The target was 7,8-dihydroneopterin aldolase from Spirochaetia.

Target sequence: MASEKHKTSAKQKPAKPGNAASSDEIFIKDILIRCIVGIHPEEREKKQDVLVSLMLEGDFREAARTDDISYAINYSTLKKKVIEFVEASAFNLVETLAEKIADLCLDEPKVRRVQVWLEKPTALRFARTVGVHITRP

Starting nanobody binder, numbered sequentially: QVQLQESGGGLVQSGGSLRLSCAASRNISDFYEMGWYRQAPGNQRELVASIYRDGDINYVDSVKGRFTISRDIAENTVYLQMNSLNPEDTAVYYCKGLLITPTDLYFYWGKGTQVTVSS

Everything said here about structures and binding came from computed predictions, not measurements.

## Round 1: Y32→F + F107→Q

The binder's Y32, in CDR1, rested against target K81 and E84, while F107, in CDR3, lay on target D103, L104 and D107. Substituting both was expected to lower affinity sharply.

No reliable pose emerged, and the blame could not be divided. The starting sequence remained the working design.

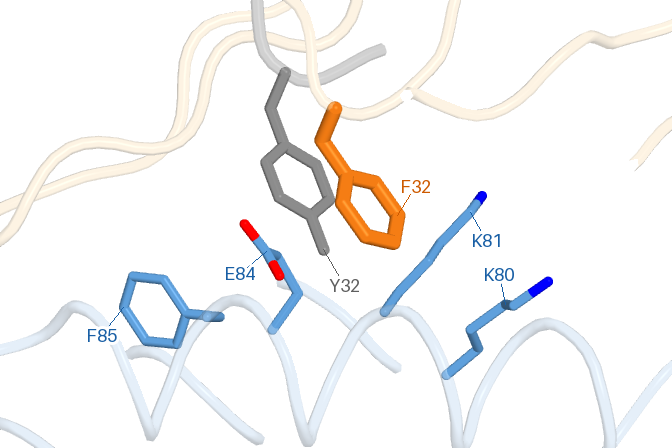
Y32→F beside target K80, K81, E84 and F85, with the old side chain gray, the new one orange and target residues blue. Here and below, any dashes link polar atoms that lie close in one sampled model; the discussion ignores those that don't recur across predictions.

## Round 2: F107→Y

Here the binder's ring on target D103, L104 and D107 gained just a hydroxyl. Set against the working design, this variant was predicted to be a far weaker binder.

It could not be placed confidently, which suggested little room there for an added polar group.

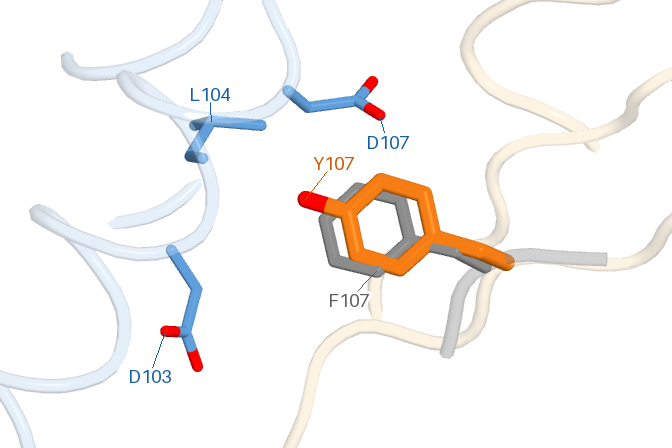
F107→Y beside target D103, L104 and D107.

## Round 3: Y32→Q + I57→T + T101→S

Of these binder residues, only Y32 had steady contacts, with target K81 and E84. I57 sat in CDR2 and T101 in CDR3. Predicted affinity improved, and this became the working design.

Q32 grazed target E84, S101 grazed target F85, and T57 had no steady partner. Meanwhile, binder Y52 settled against target K80 and K81 and hydrogen-bonded to E84. Removing a ring may have let CDR2 approach, but no single substitution could take the credit.

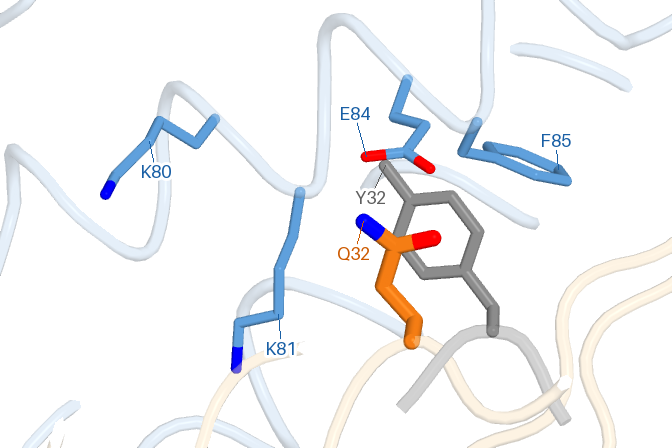
Y32→Q beside target K80, K81, E84 and F85.

## Round 4: Q32→H + D54→Y + T103→G

Binder Q32 brushed target E84, D54 in CDR2 formed a salt bridge with target K80, and T103 in CDR3 brushed target F91. These substitutions were expected to lower affinity and were dropped.

H32 still grazed E84, G103 skimmed target A88, S89 and F91, and Y54 found no steady partner. Binder Y52 reached target T77 but lost its hydrogen bond to E84. Also gone were binder D56's bridge to K80 and binder P102's backbone bond to target A90. Losing these polar links probably contributed.

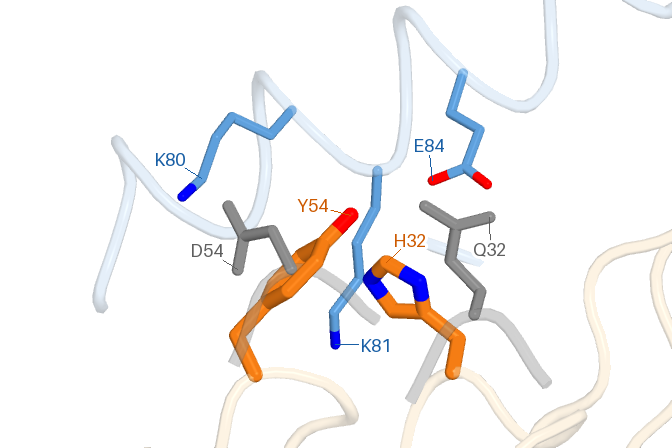
Q32→H + D54→Y beside target K80, K81 and E84.

## Round 5: Y52→S + I100→V

Binder Y52 lay against target K80 and K81 and hydrogen-bonded to E84, while I100, in CDR3, rested on target F85. The variant was modelled as a roughly equivalent binder, and the working design stood.

V100 kept the hydrophobic contact with F85, but S52 touched nothing steadily. The contacts did not explain why losing the tyrosine seemed to cost so little.

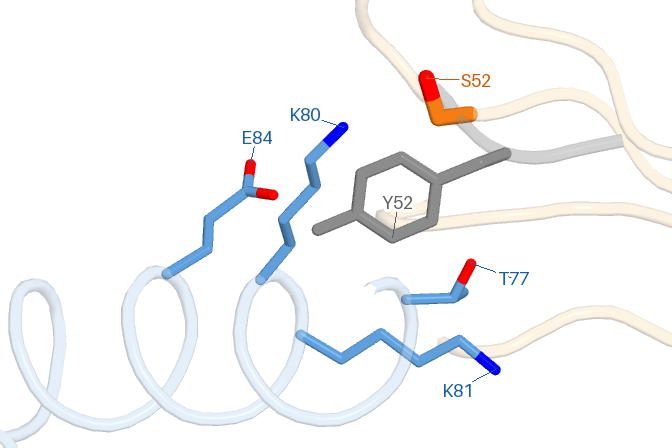
Y52→S beside target T77, K80, K81 and E84.

## Round 6: L105→F + F107→Q

In the binder's CDR3, L105 nestled among target F85, K100 and L104, and F107 now leaned on target D107. Predicted affinity worsened greatly, and the pair was set aside.

There was no dependable pose. Phenylalanine might have crowded the leucine's niche, or losing the ring at binder position 107 might have sufficed.

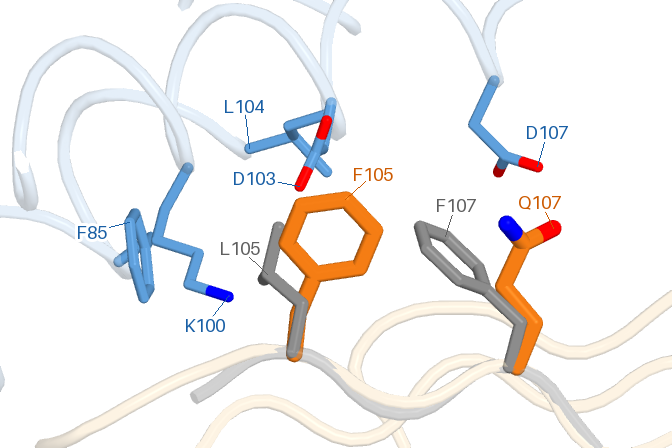
L105→F + F107→Q laid onto the earlier design's pose, with target F85, K100, D103, L104 and D107.

## Round 7: R53→Y + D56→N + F107→M

The binder's CDR2 residues R53 and D56 formed salt bridges with target E84 and K80, respectively, and F107 touched target D107. Together, the substitutions were expected to reduce affinity severely, and none was kept.

The placement was uncertain. Removing complementary charges was a plausible cause, inseparable from the change to binder F107.

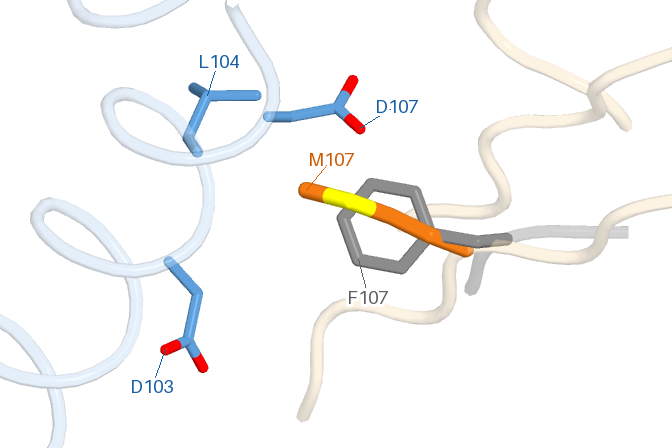
F107→M beside target D103, L104 and D107.

## Round 8: Y52→L + R53→K

These CDR2 neighbours both engaged target E84, Y52 by a hydrogen bond and R53 by a salt bridge. Y52 also lay against target K80 and K81. The variant was predicted to be a stronger binder and became the working design.

L52 fitted against target T77 and K81, while K53 only brushed E84. Binder N58 gained a hydrogen bond to target N74, and binder I100 reached E84. Closer seating around the smaller leucine may have outweighed the lost polar contacts.

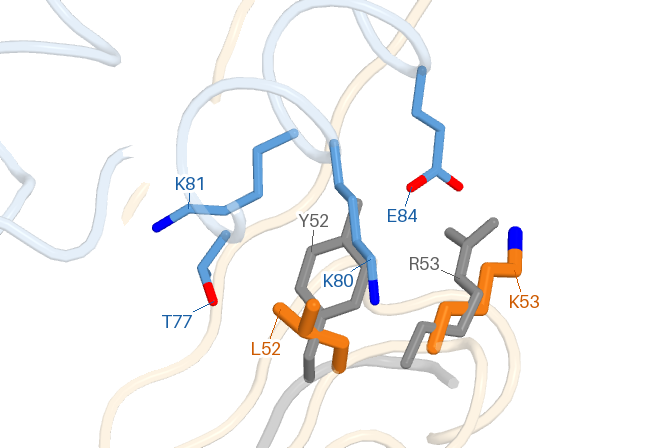
Y52→L + R53→K beside target T77, K80, K81 and E84.

## Round 9: L98→M

Binder L98, in CDR3, rested against target L104. With methionine there, computed affinity was about the same, so leucine stayed.

M98 made the same contact, apparently because either hydrophobic side chain suited that surface.

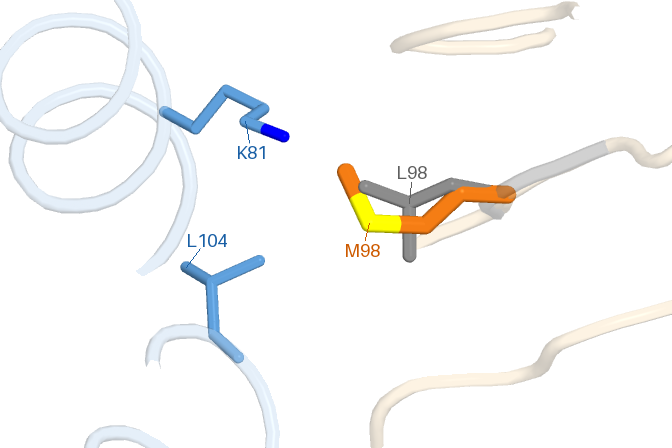
L98→M beside target K81 and L104.

## Round 10: K53→R

Binder K53, only just reaching target E84, reverted to arginine. This was expected to raise affinity, and it was carried forward.

The salt bridge with E84 returned, probably thanks to arginine's longer reach and broader charged group. The working design now differed from that of round 3 only by Y52→L, isolating the leucine as a predicted gain too.

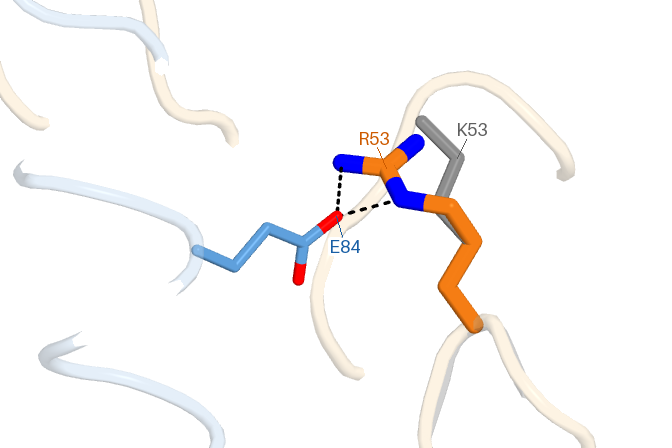
K53→R beside target E84.

## Round 11: K96→Y

Binder K96, in CDR3, formed a salt bridge with target D107. Compared with the working design, the tyrosine variant was modelled as a much weaker binder and was discarded.

Y96 made no lasting contact, suggesting that the charge pair mattered and a neutral ring could not replace it.

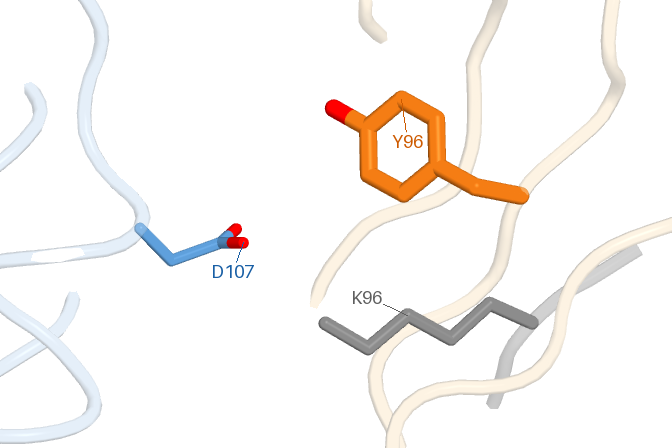
K96→Y beside target D107.

## Round 12: L105→V + F107→L

Binder L105 touched target F85, K100, D103 and L104, and F107 touched target D107. With both made smaller, predicted affinity fell steeply, so neither substitution stayed.

V105 reached only F85, while L107 still met target D107. Binder L98 gained contact with target L104, and binder I100 lost target E84. Valine probably underfilled the niche, though the missing ring could also have mattered.

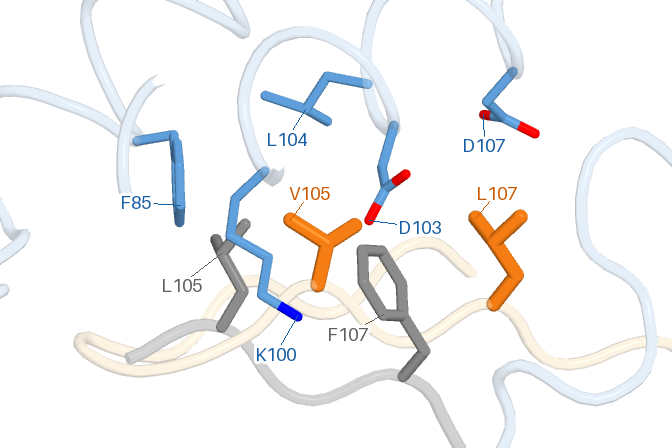
L105→V + F107→L beside target F85, K100, D103, L104 and D107.

## Round 13: Q32→D

By now, binder Q32 lay against target K81 and E84, hydrogen-bonding to E84 and to the backbone of K81. Aspartate was expected to lower affinity greatly, and glutamine was retained.

D32 put a negative charge near E84, the pose moved, and binder I100 lost its contact with E84. The likely reasons were repulsion and the loss of glutamine's hydrogen-bond donor.

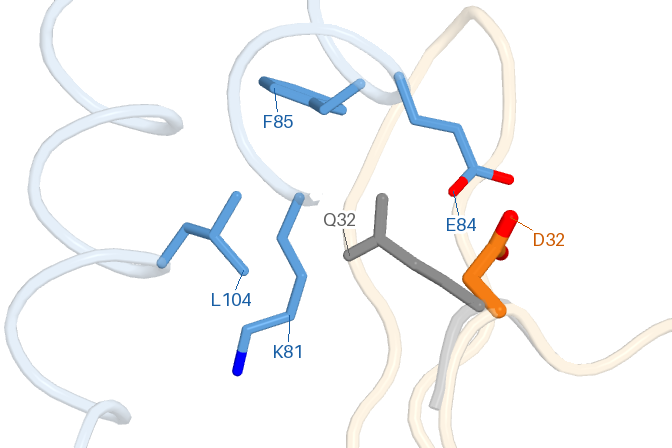
Q32→D beside target K81, E84, F85 and L104.

## Round 14: S101→A + P102→K + D104→W

In the binder's CDR3, S101 grazed target F85, P102 shared a backbone hydrogen bond with target A90, and D104 formed a salt bridge with target K100. This variant was predicted to bind far more weakly and was not adopted.

No trustworthy pose was found. Losing proline's rigidity or exchanging the acid for a bulky ring could each have unsettled the loop.

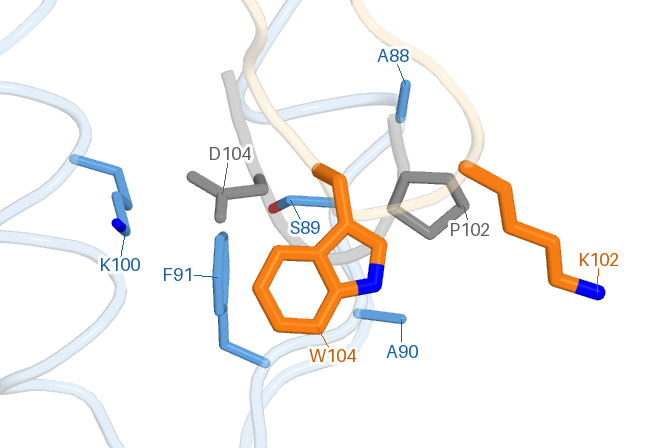
P102→K + D104→W laid onto the earlier design's pose, with target A88, S89, A90, F91 and K100.

## Round 15: Q32→F + L52→Y + P102→R

Binder Q32 hydrogen-bonded to target K81 and E84, L52 rested on target T77 and K81, and P102 bonded to the backbone of target A90. Computed affinity worsened sharply, leaving the working design unchanged.

F32 and Y52 preserved the packing, but F32 made no hydrogen bonds. R102 kept the backbone bond and leaned on A90, yet brought its positive charge near target R44. The pose shifted, binder R53 lost its bridge to E84, and binder E33 no longer lay against K81 or near target D107. Lost bonds and repulsion could both have contributed.

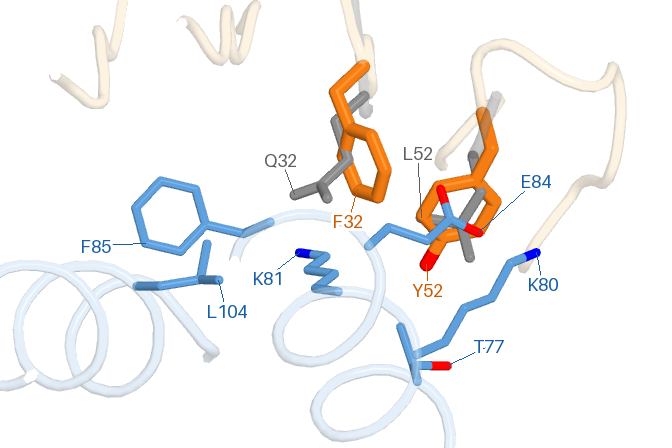
Q32→F + L52→Y beside target T77, K80, K81, E84, F85 and L104.

## Round 16: D56→I + I100→Q + F107→N

Binder D56 paired with the charge of target K80, I100 lay on target E84 and F85, and F107 met target D107. The combination was expected to cut affinity heavily and was dropped.

No convincing pose remained, perhaps because a charge partner had become hydrophobic while hydrophobic packing residues had become polar.

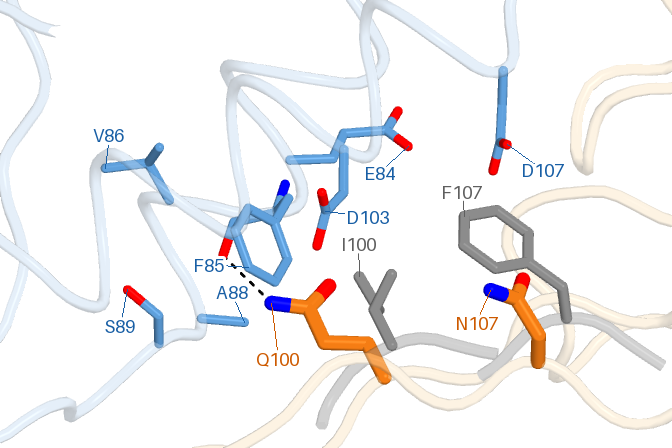
I100→Q + F107→N with target residues including E84, F85, D103 and D107.

## Round 17: D56→R + L105→K

Binder D56 bridged to target K80, and L105 sat among target F85, K100, D103 and L104. The variant was modelled as a far weaker binder than the working design, which stood.

Its position was unresolved. Each new positive charge would probably have faced a target lysine, inviting repulsion.

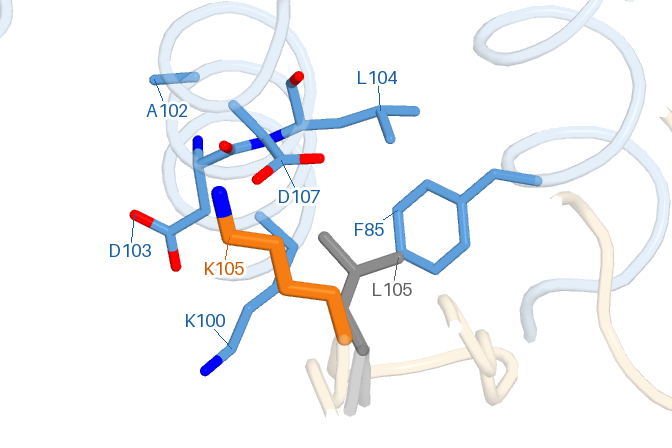
L105→K laid onto the earlier design's pose, with target F85, K100, A102, D103, L104 and D107.

## Round 18: Q32→R + L105→K

Binder Q32 hydrogen-bonded to target K81 and E84, while L105 filled the niche at target F85, K100, D103 and L104. Predicted affinity dropped greatly, and neither substitution was kept.

Again, no reliable pose appeared. Burying a charge at binder position 105 was a plausible cause, although that substitution was never tried alone.

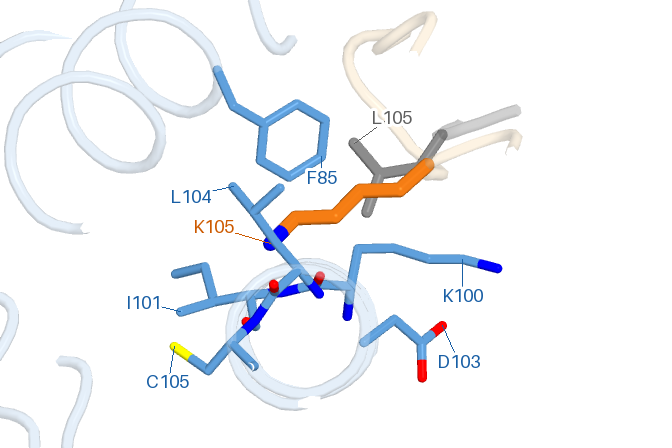
L105→K laid onto the earlier design's pose, with target F85, K100, I101, D103, L104 and C105.

## What the predictions favored

The best design came from round 10. It carried Y32→Q + Y52→L + I57→T + T101→S, had a confidently modelled interface, and was predicted to bind far better than the start.

Final sequence: QVQLQESGGGLVQSGGSLRLSCAASRNISDFQEMGWYRQAPGNQRELVASILRDGDTNYVDSVKGRFTISRDIAENTVYLQMNSLNPEDTAVYYCKGLLISPTDLYFYWGKGTQVTVSS

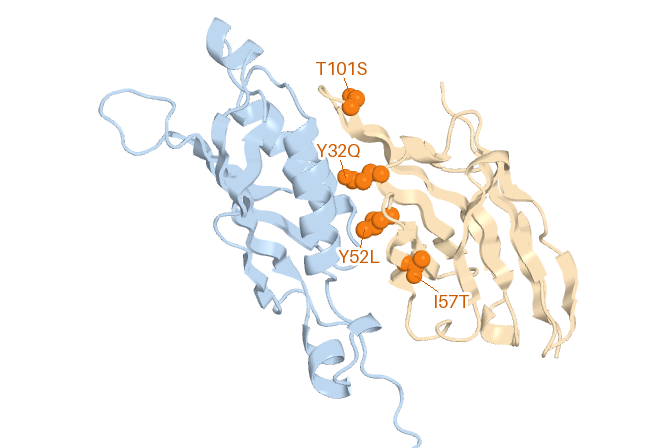
The whole final complex, with the target pale blue, the binder pale orange and side chains that differ from the start as orange spheres.

Along the target helix bearing T77, K81 and E84, the predictions favored a binder with a neutral, hydrogen-bonding glutamine at 32, a compact leucine at 52 and arginine rather than lysine at 53. They also favored matched charges: binder E33 with target K81, binder D54 and D56 with target K80, binder K96 with target D107, and binder D104 with target K100. Among those pairs, only K96 was tested alone.

In CDR3, they favored a branched hydrophobic residue at 100 against target F85, leucine at 105 between target F85 and L104, and phenylalanine at 107, where even tyrosine fared badly. Binder P102 held the backbone of target A90, and binder N58 hydrogen-bonded to target N74 and T77. The evidence for binder positions 100, 102 and 105 came only from combined substitutions.

The predictions argued against placing an acid beside target E84, removing the charge partner of target D107 or replacing binder F107. Less directly, they also argued against facing the target's lysines with positive charges, or changing the size or polarity of binder L105.